The target is a bacterial TfoX N-terminal domain-containing protein: MADDSFKNYVLDQLSTLPELRAKAMFGGVGLYQGARFFGILFAGRLYFKVSDNSRAAYVAHGMTPFTYTRGERTMTMSYYEVPVAVLDNREELIVWATQAIQAASTSAAKTPAKRPSRSASRRSRKG

The starting nanobody, numbered sequentially along its chain, is: QVQLVESGGGLVQAGGSLRLSCAASGFTFPIRAAHWYRQAPGKEREWVAAINVRSGYTHYADSVKGRFTISRDNAKNTVYLQMNSLKPEDTAVYYCNVRSYSSSGEIETYWGQGTQVTVSA

Backbone model:
Amino acid sequence: MADDSFKNYVLDQLSTLPELRAKAMFGGVGLYQGARFFGILFAGRLYFKVSDNSRAAYVAHGMTPFTYTRGERTMTMSYYEVPVAVLDNREELIVWATQAIQAASTSAAKTPAKRPSRSASRRSRKG
Amino acid sequence: QVQLVESGGGLVQAGGSLRLSCAASGFTFPIRAAHWYRQAPGKEREWVAAINVRSGYTHYADSVKGRFTISRDNAKNTVYLQMNSLKPEDTAVYYCNVRSYSSSGEIETYWGQGTQVTVSA
């Protein structure tokens, strides 16, 4: 319920992206352009897929990757938190989102976040 | 019943102009964004332009930037595409695509039937 207003804000900020889709996922929302998984909404934060080329900009803003826990292990995804200054600037946000979509396309050989081996419900990992 | 009606297509000589319209009706929730796409024979559908209908923020494909202008008239619930300096490669069926958000924030999208634009050399 608290995430609905943030979700709506982010979707409005991204509204000029072609083929934008939002899908519920465990604990959050996955953002797609067509079939490309480029973003995550989780716990009131926005994360974008990074490439080797785009990571430096996120790190320069002090941003860190999305992580989640399976048992006692911490899993890290190549999605970094979007700085609030970028999120609130539509022009800049669209640039960063476009780079994230491109990063999701060029890493298409990488496993999507919803593969069974990463799901706690399909394969238990020692907590 | 949600309806999107495109109009304004036709035959025009290279260098000419056309204005496309997309009139929307029957939406349960407010329209949030409108997009134009086009599809030339034998090609994949291509995104052209978008507008956030509340803020007026616009975004264009590189191939049309500077020549095409997307706009809207909130009172008429209509979105426009002004196409200037038309080239033969702009020949395509142009489709209106409209996004509405449900109360839970689910994205609902709707397509028009398309309007033909033909640009002769």

All structures here, and all verdicts on whether a mutation strengthens binding, weakens it or leaves it alone, come from computation rather than measurement.

What does Y101F, in the nanobody's CDR3, do?

Computed binding goes up. Y101 rests against target L11 and hydrogen-bonds to its backbone, whereas F101 gives up that bond and lies against both L11 and D12. The ring seems to matter more than the hydroxyl, which can be costly to bury beside a leucine. Y101F enters the working design.

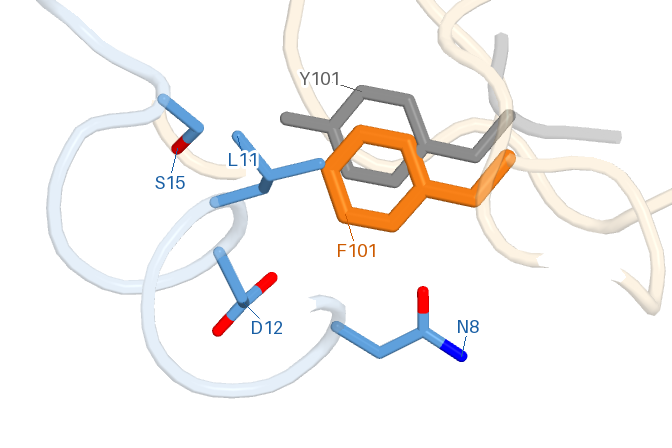
Y101F, with the old side chain in gray, the new one in orange and target N8, L11, D12 and S15 in blue. In every panel, a dashed line is a polar contact in that particular model; the text counts only contacts that most of the models share.

How does I51L+Y57W, in CDR2, fare?

It comes out far behind in the prediction and is dropped. Beforehand, I51 grazes target T16, while Y57 lies against T16 and the target's helical R90, E91 and I94. The variant cannot be placed reliably, so its contacts are unknown. Tryptophan may be too bulky, or leucine may shift the loop.

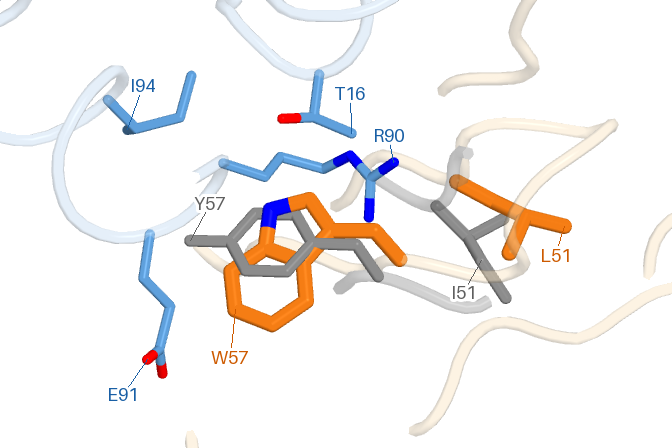
I51L+Y57W near target T16, R90, E91 and I94.

What about Y57V+R99G+E106Y, spanning CDR2 and CDR3?

Predicted affinity falls sharply, and the working design stands. The step removes the Y57 ring, the arginine that hydrogen-bonds to the backbone of target L17, and the glutamate that forms a salt bridge with target K7. No trustworthy complex emerges, and any of these removals could contribute.

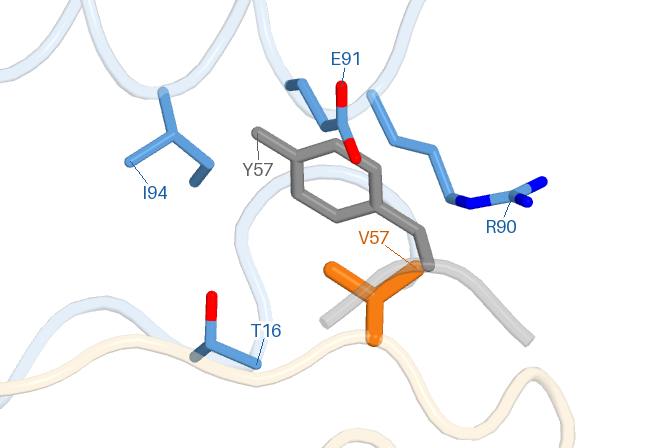
Y57V beside target T16, R90, E91 and I94.

What follows from S100T+T109D in CDR3?

The result is a predicted gain, and both mutations are kept. Neither position touches the target consistently, before or after, so contacts do not explain it. An effect on the loop's shape is one possibility.

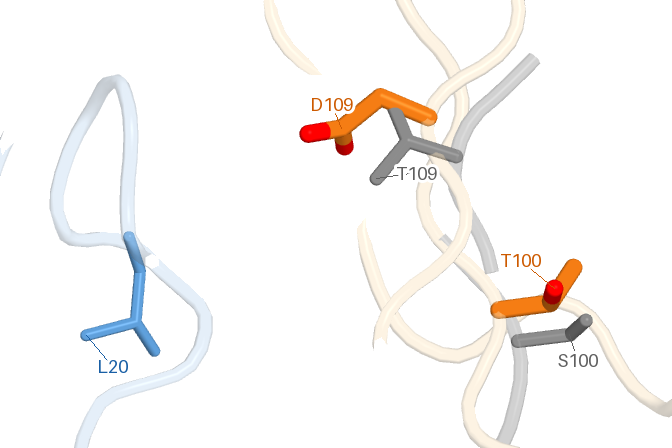
S100T+T109D, shown with target L20.

And I51N in CDR2, together with I107M+D109S in CDR3?

The modelled interface deteriorates badly, so none is retained. I107 ordinarily nestles against target L11, L20 and R21, while I51 and D109 have little or no contact. The variant's placement is uncertain. Flexible methionine may fit that patch less well, or polar asparagine may unsettle the base of CDR2.

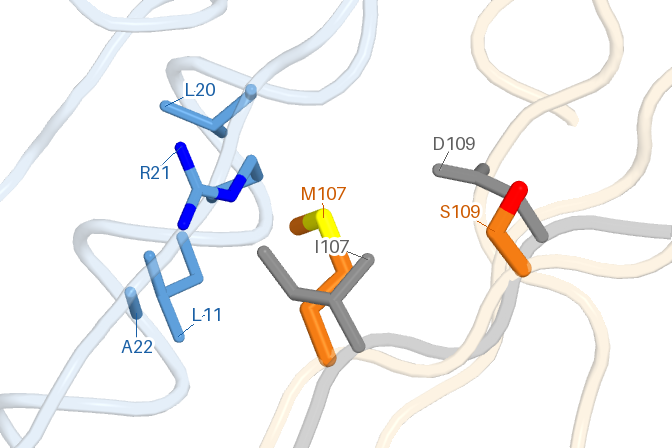
I107M+D109S with target L11, L20, R21 and A22.

Where does N52Q+S55W+S103T lead?

It leads to a large predicted loss and is discarded. In CDR2, N52 hydrogen-bonds to target D12 and S15, but the longer Q52 holds only D12. W55 leans on target R90, which serine only brushed. In CDR3, T103 loses faint contact with target D4 and N8, and I107 trades target L11 for A22. Asparagine's shorter reach may suit its site, though this step does not isolate it.

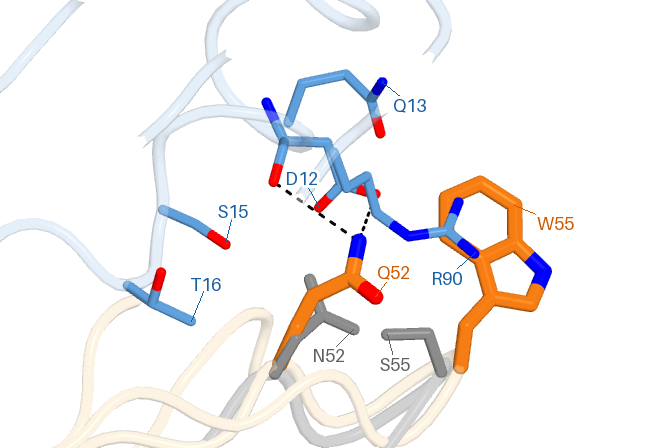
N52Q+S55W near target D12, S15, T16 and R90.

What happens with Y57S+R99Y?

Computed binding stays about level, and the pair is not adopted. S57 gives up the ring's packing against target R90, E91 and I94, merely skimming T16 and R90. R99 hydrogen-bonds to the target backbone at S15 and L17; Y99 does so at L17, E19 and L20, and presses against S15 and L20. Binder D109 also gains a salt bridge with target R21. These additions may offset the lost ring.

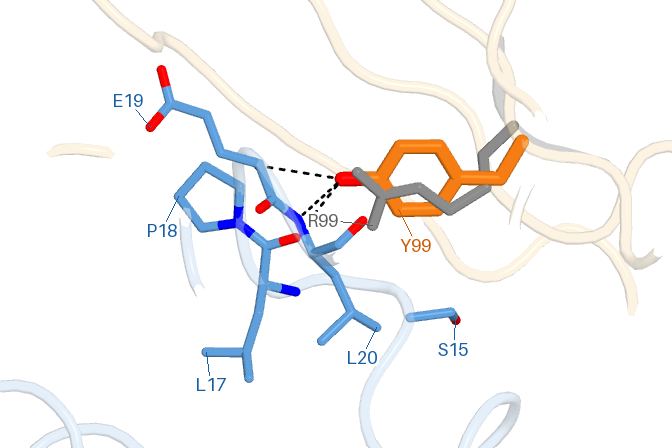
R99Y alongside target S15, L17, P18, E19 and L20.

How does the CDR2 pair N52K+Y57H compare?

Computed binding goes down steeply, leaving the working design as it is. There is no dependable model of the new contacts. Long, charged lysine probably cannot copy asparagine's bonds to target D12 and S15, and histidine offers the target helix a smaller ring.

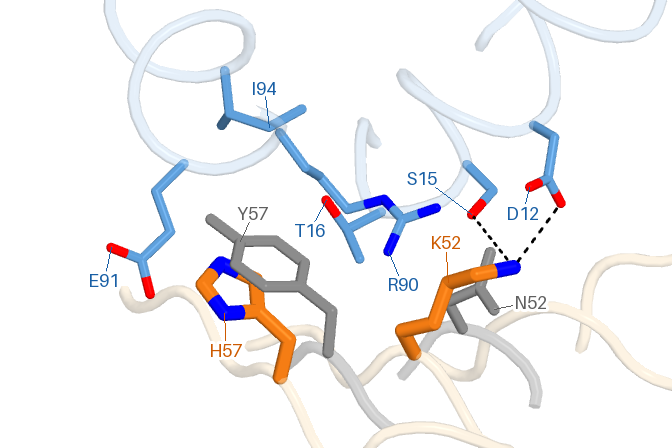
N52K+Y57H with target D12, S15, R90, E91 and I94.

What is the effect of F29L in CDR1?

Predicted affinity hardly moves, and F29 stays. Neither side chain has lasting contact with the target, which may explain the tolerance, although framework Y37 newly meets target P18.

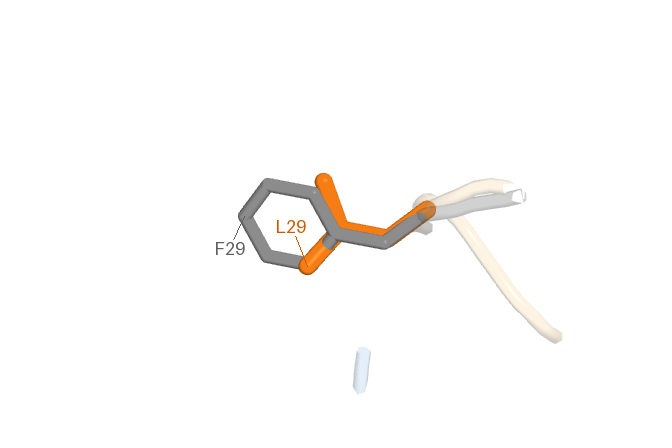
F29L, with the old binder laid onto the new pose and no target residue close enough to draw.

How about S102T in CDR3?

The prediction is roughly a tie, so serine remains at this step. S102 only brushes target N8, and threonine makes no steady contact, suggesting that little depends on that touch.

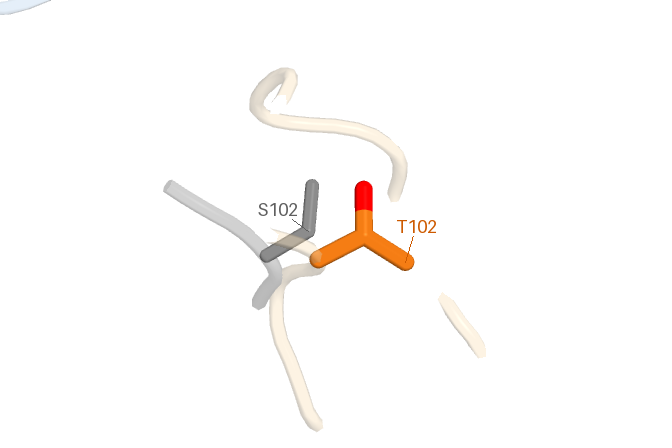
S102T, with no target residue within drawing range.

What comes of Y57N+F101D?

The modelled interface deteriorates severely, and the pair is set aside. Two rings, one against target R90, E91 and I94 and the other against target L11 and D12, give way to small polar groups. No convincing bound arrangement is found. Besides the lost packing, binder D101 might repel target D12.

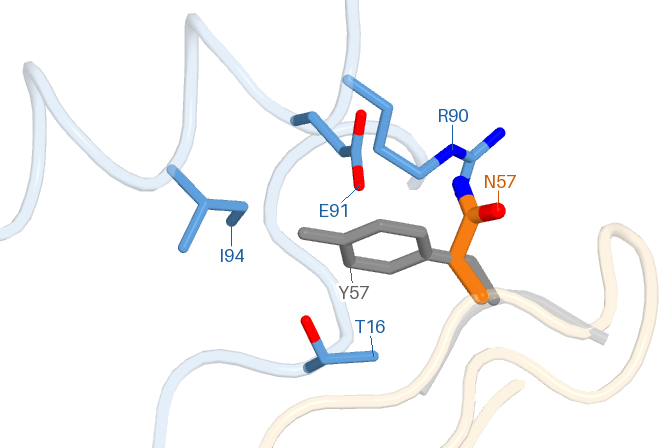
Y57N laid onto the earlier design's pose, near target T16, R90, E91 and I94.

What does H35D+Y57F+G105Q, with a mutation in each CDR, bring?

It comes out behind in the prediction and is not kept. H35 hydrogen-bonds to the backbone of target S15 and sits against T16, whereas D35 only grazes target P18. F57 still covers target R90 and E91, with T16 in place of I94. Q105 reaches target D4 and bonds to K7 through its own backbone, while binder F101 loses target D12. Losing the histidine's contacts is a plausible cause, but is not tested alone.

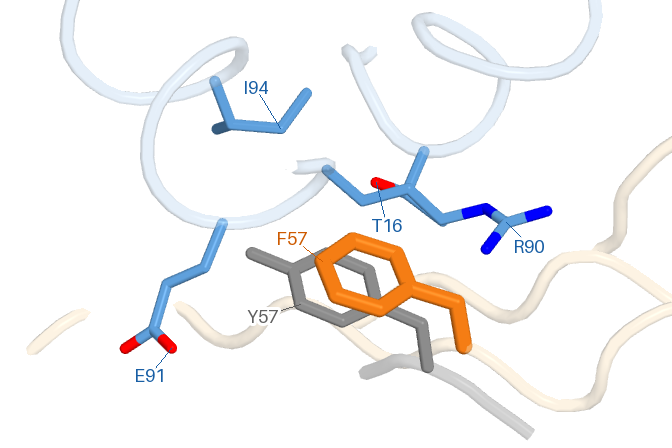
Y57F next to target T16, R90, E91 and I94.

How does CDR2 respond to A50I+I51L+S55I?

Predicted affinity falls a long way, and all three are dropped. A50 fits against target T16, while I51 and S55 lightly touch target T16 and R90, respectively. The variant has no reliable placement, so crowding of T16 by the larger I50 is only a guess.

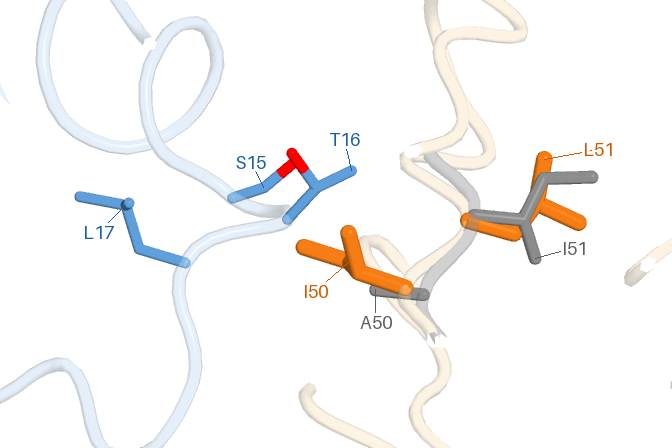
A50I+I51L laid onto the earlier design's pose, with target S15, T16 and L17.

And what of I51P+G105N?

This is a heavy predicted loss, and the working design is unchanged. I51 just reaches target T16, and G105 skims target K7, N8 and L11; the new contacts cannot be modelled with confidence. Backbone geometry may be involved, since proline restricts the chain and glycine allows turns that most residues resist.

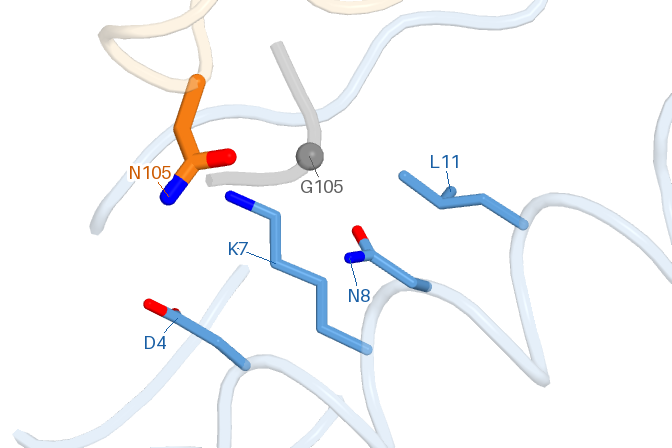
G105N laid onto the earlier design's pose, near target D4, K7, N8 and L11.

What does S103D do in CDR3?

Computed binding is essentially unchanged, so serine is retained. Its slight contact with target D4 and N8 disappears with aspartate, suggesting that this side chain contributes little.

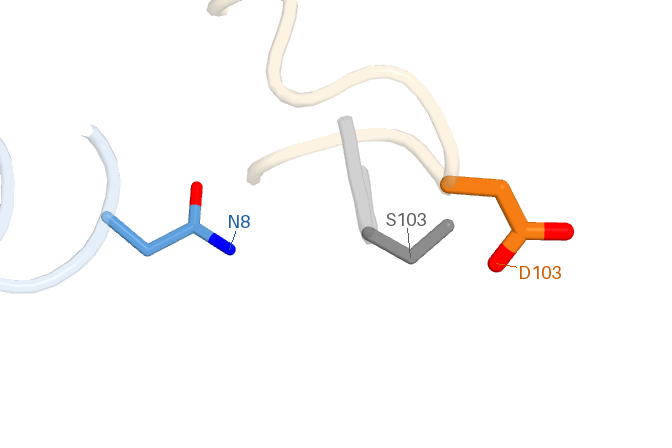
S103D, shown with target N8.

How does V53I in CDR2 fare alongside S102T+E108N in CDR3?

The modelled interface improves, and all three join the working design. Positions 53 and 108 make no steady target contact before or after, and position 102 still just brushes target N8. Binder N52 gains packing against target R90, hinting at an indirect adjustment. S102T alone is neutral in the prediction, so the other mutations or the combination may be responsible.

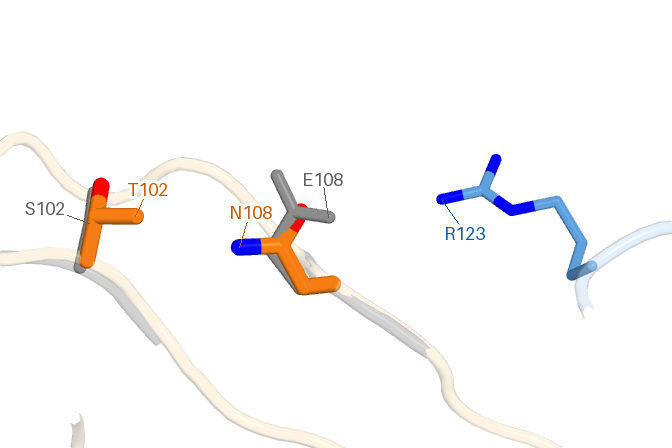
S102T+E108N, with the old binder laid onto the new pose and target R123 drawn.

Which design comes out best overall?

It carries V53I+S100T+Y101F+S102T+E108N+T109D and is far ahead of the start in the prediction, with a confidently modelled interface. Its sequence is: QVQLVESGGGLVQAGGSLRLSCAASGFTFPIRAAHWYRQAPGKEREWVAAINIRSGYTHYADSVKGRFTISRDNAKNTVYLQMNSLKPEDTAVYYCNVRTFTSSGEINDYWGQGTQVTVSA

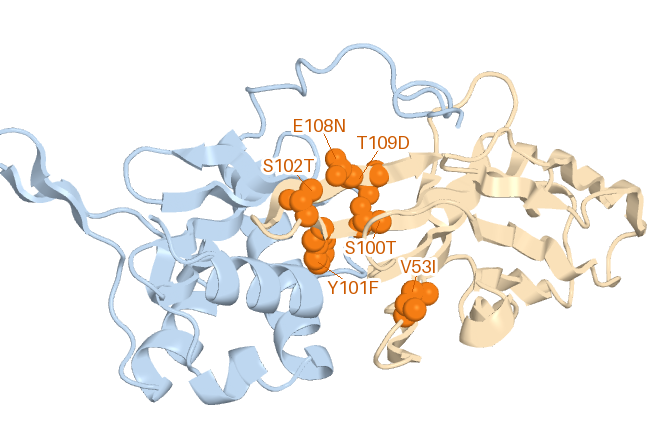
The final complex, with the target in pale blue, the binder in pale orange and side chains that differ from the start as orange spheres.

What does this target want from a binder?

The predictions favor polar groups that meet the target from D12 to E19, especially along its backbone. Binder H35, Y37, N52, H59 and R99 supply hydrogen bonds there, and R32 forms a salt bridge with target D12. Small A33 and A50 fit against target S15 and T16, and W47 against target P18. Around target L11, the models favor nonpolar side chains: I107, and phenylalanine over tyrosine at 101. The Y57 ring covers target R90, E91 and I94, although serine is tolerated there when paired with R99Y.

The predictions disfavor combinations that lengthen binder N52, enlarge A50, put aspartate at 35 or 101, strip the side chain from 99, or replace I51, though none of these is tested alone. They favor preserving the central contacts while exploring modest mutations at nearby loop positions that hardly meet the target.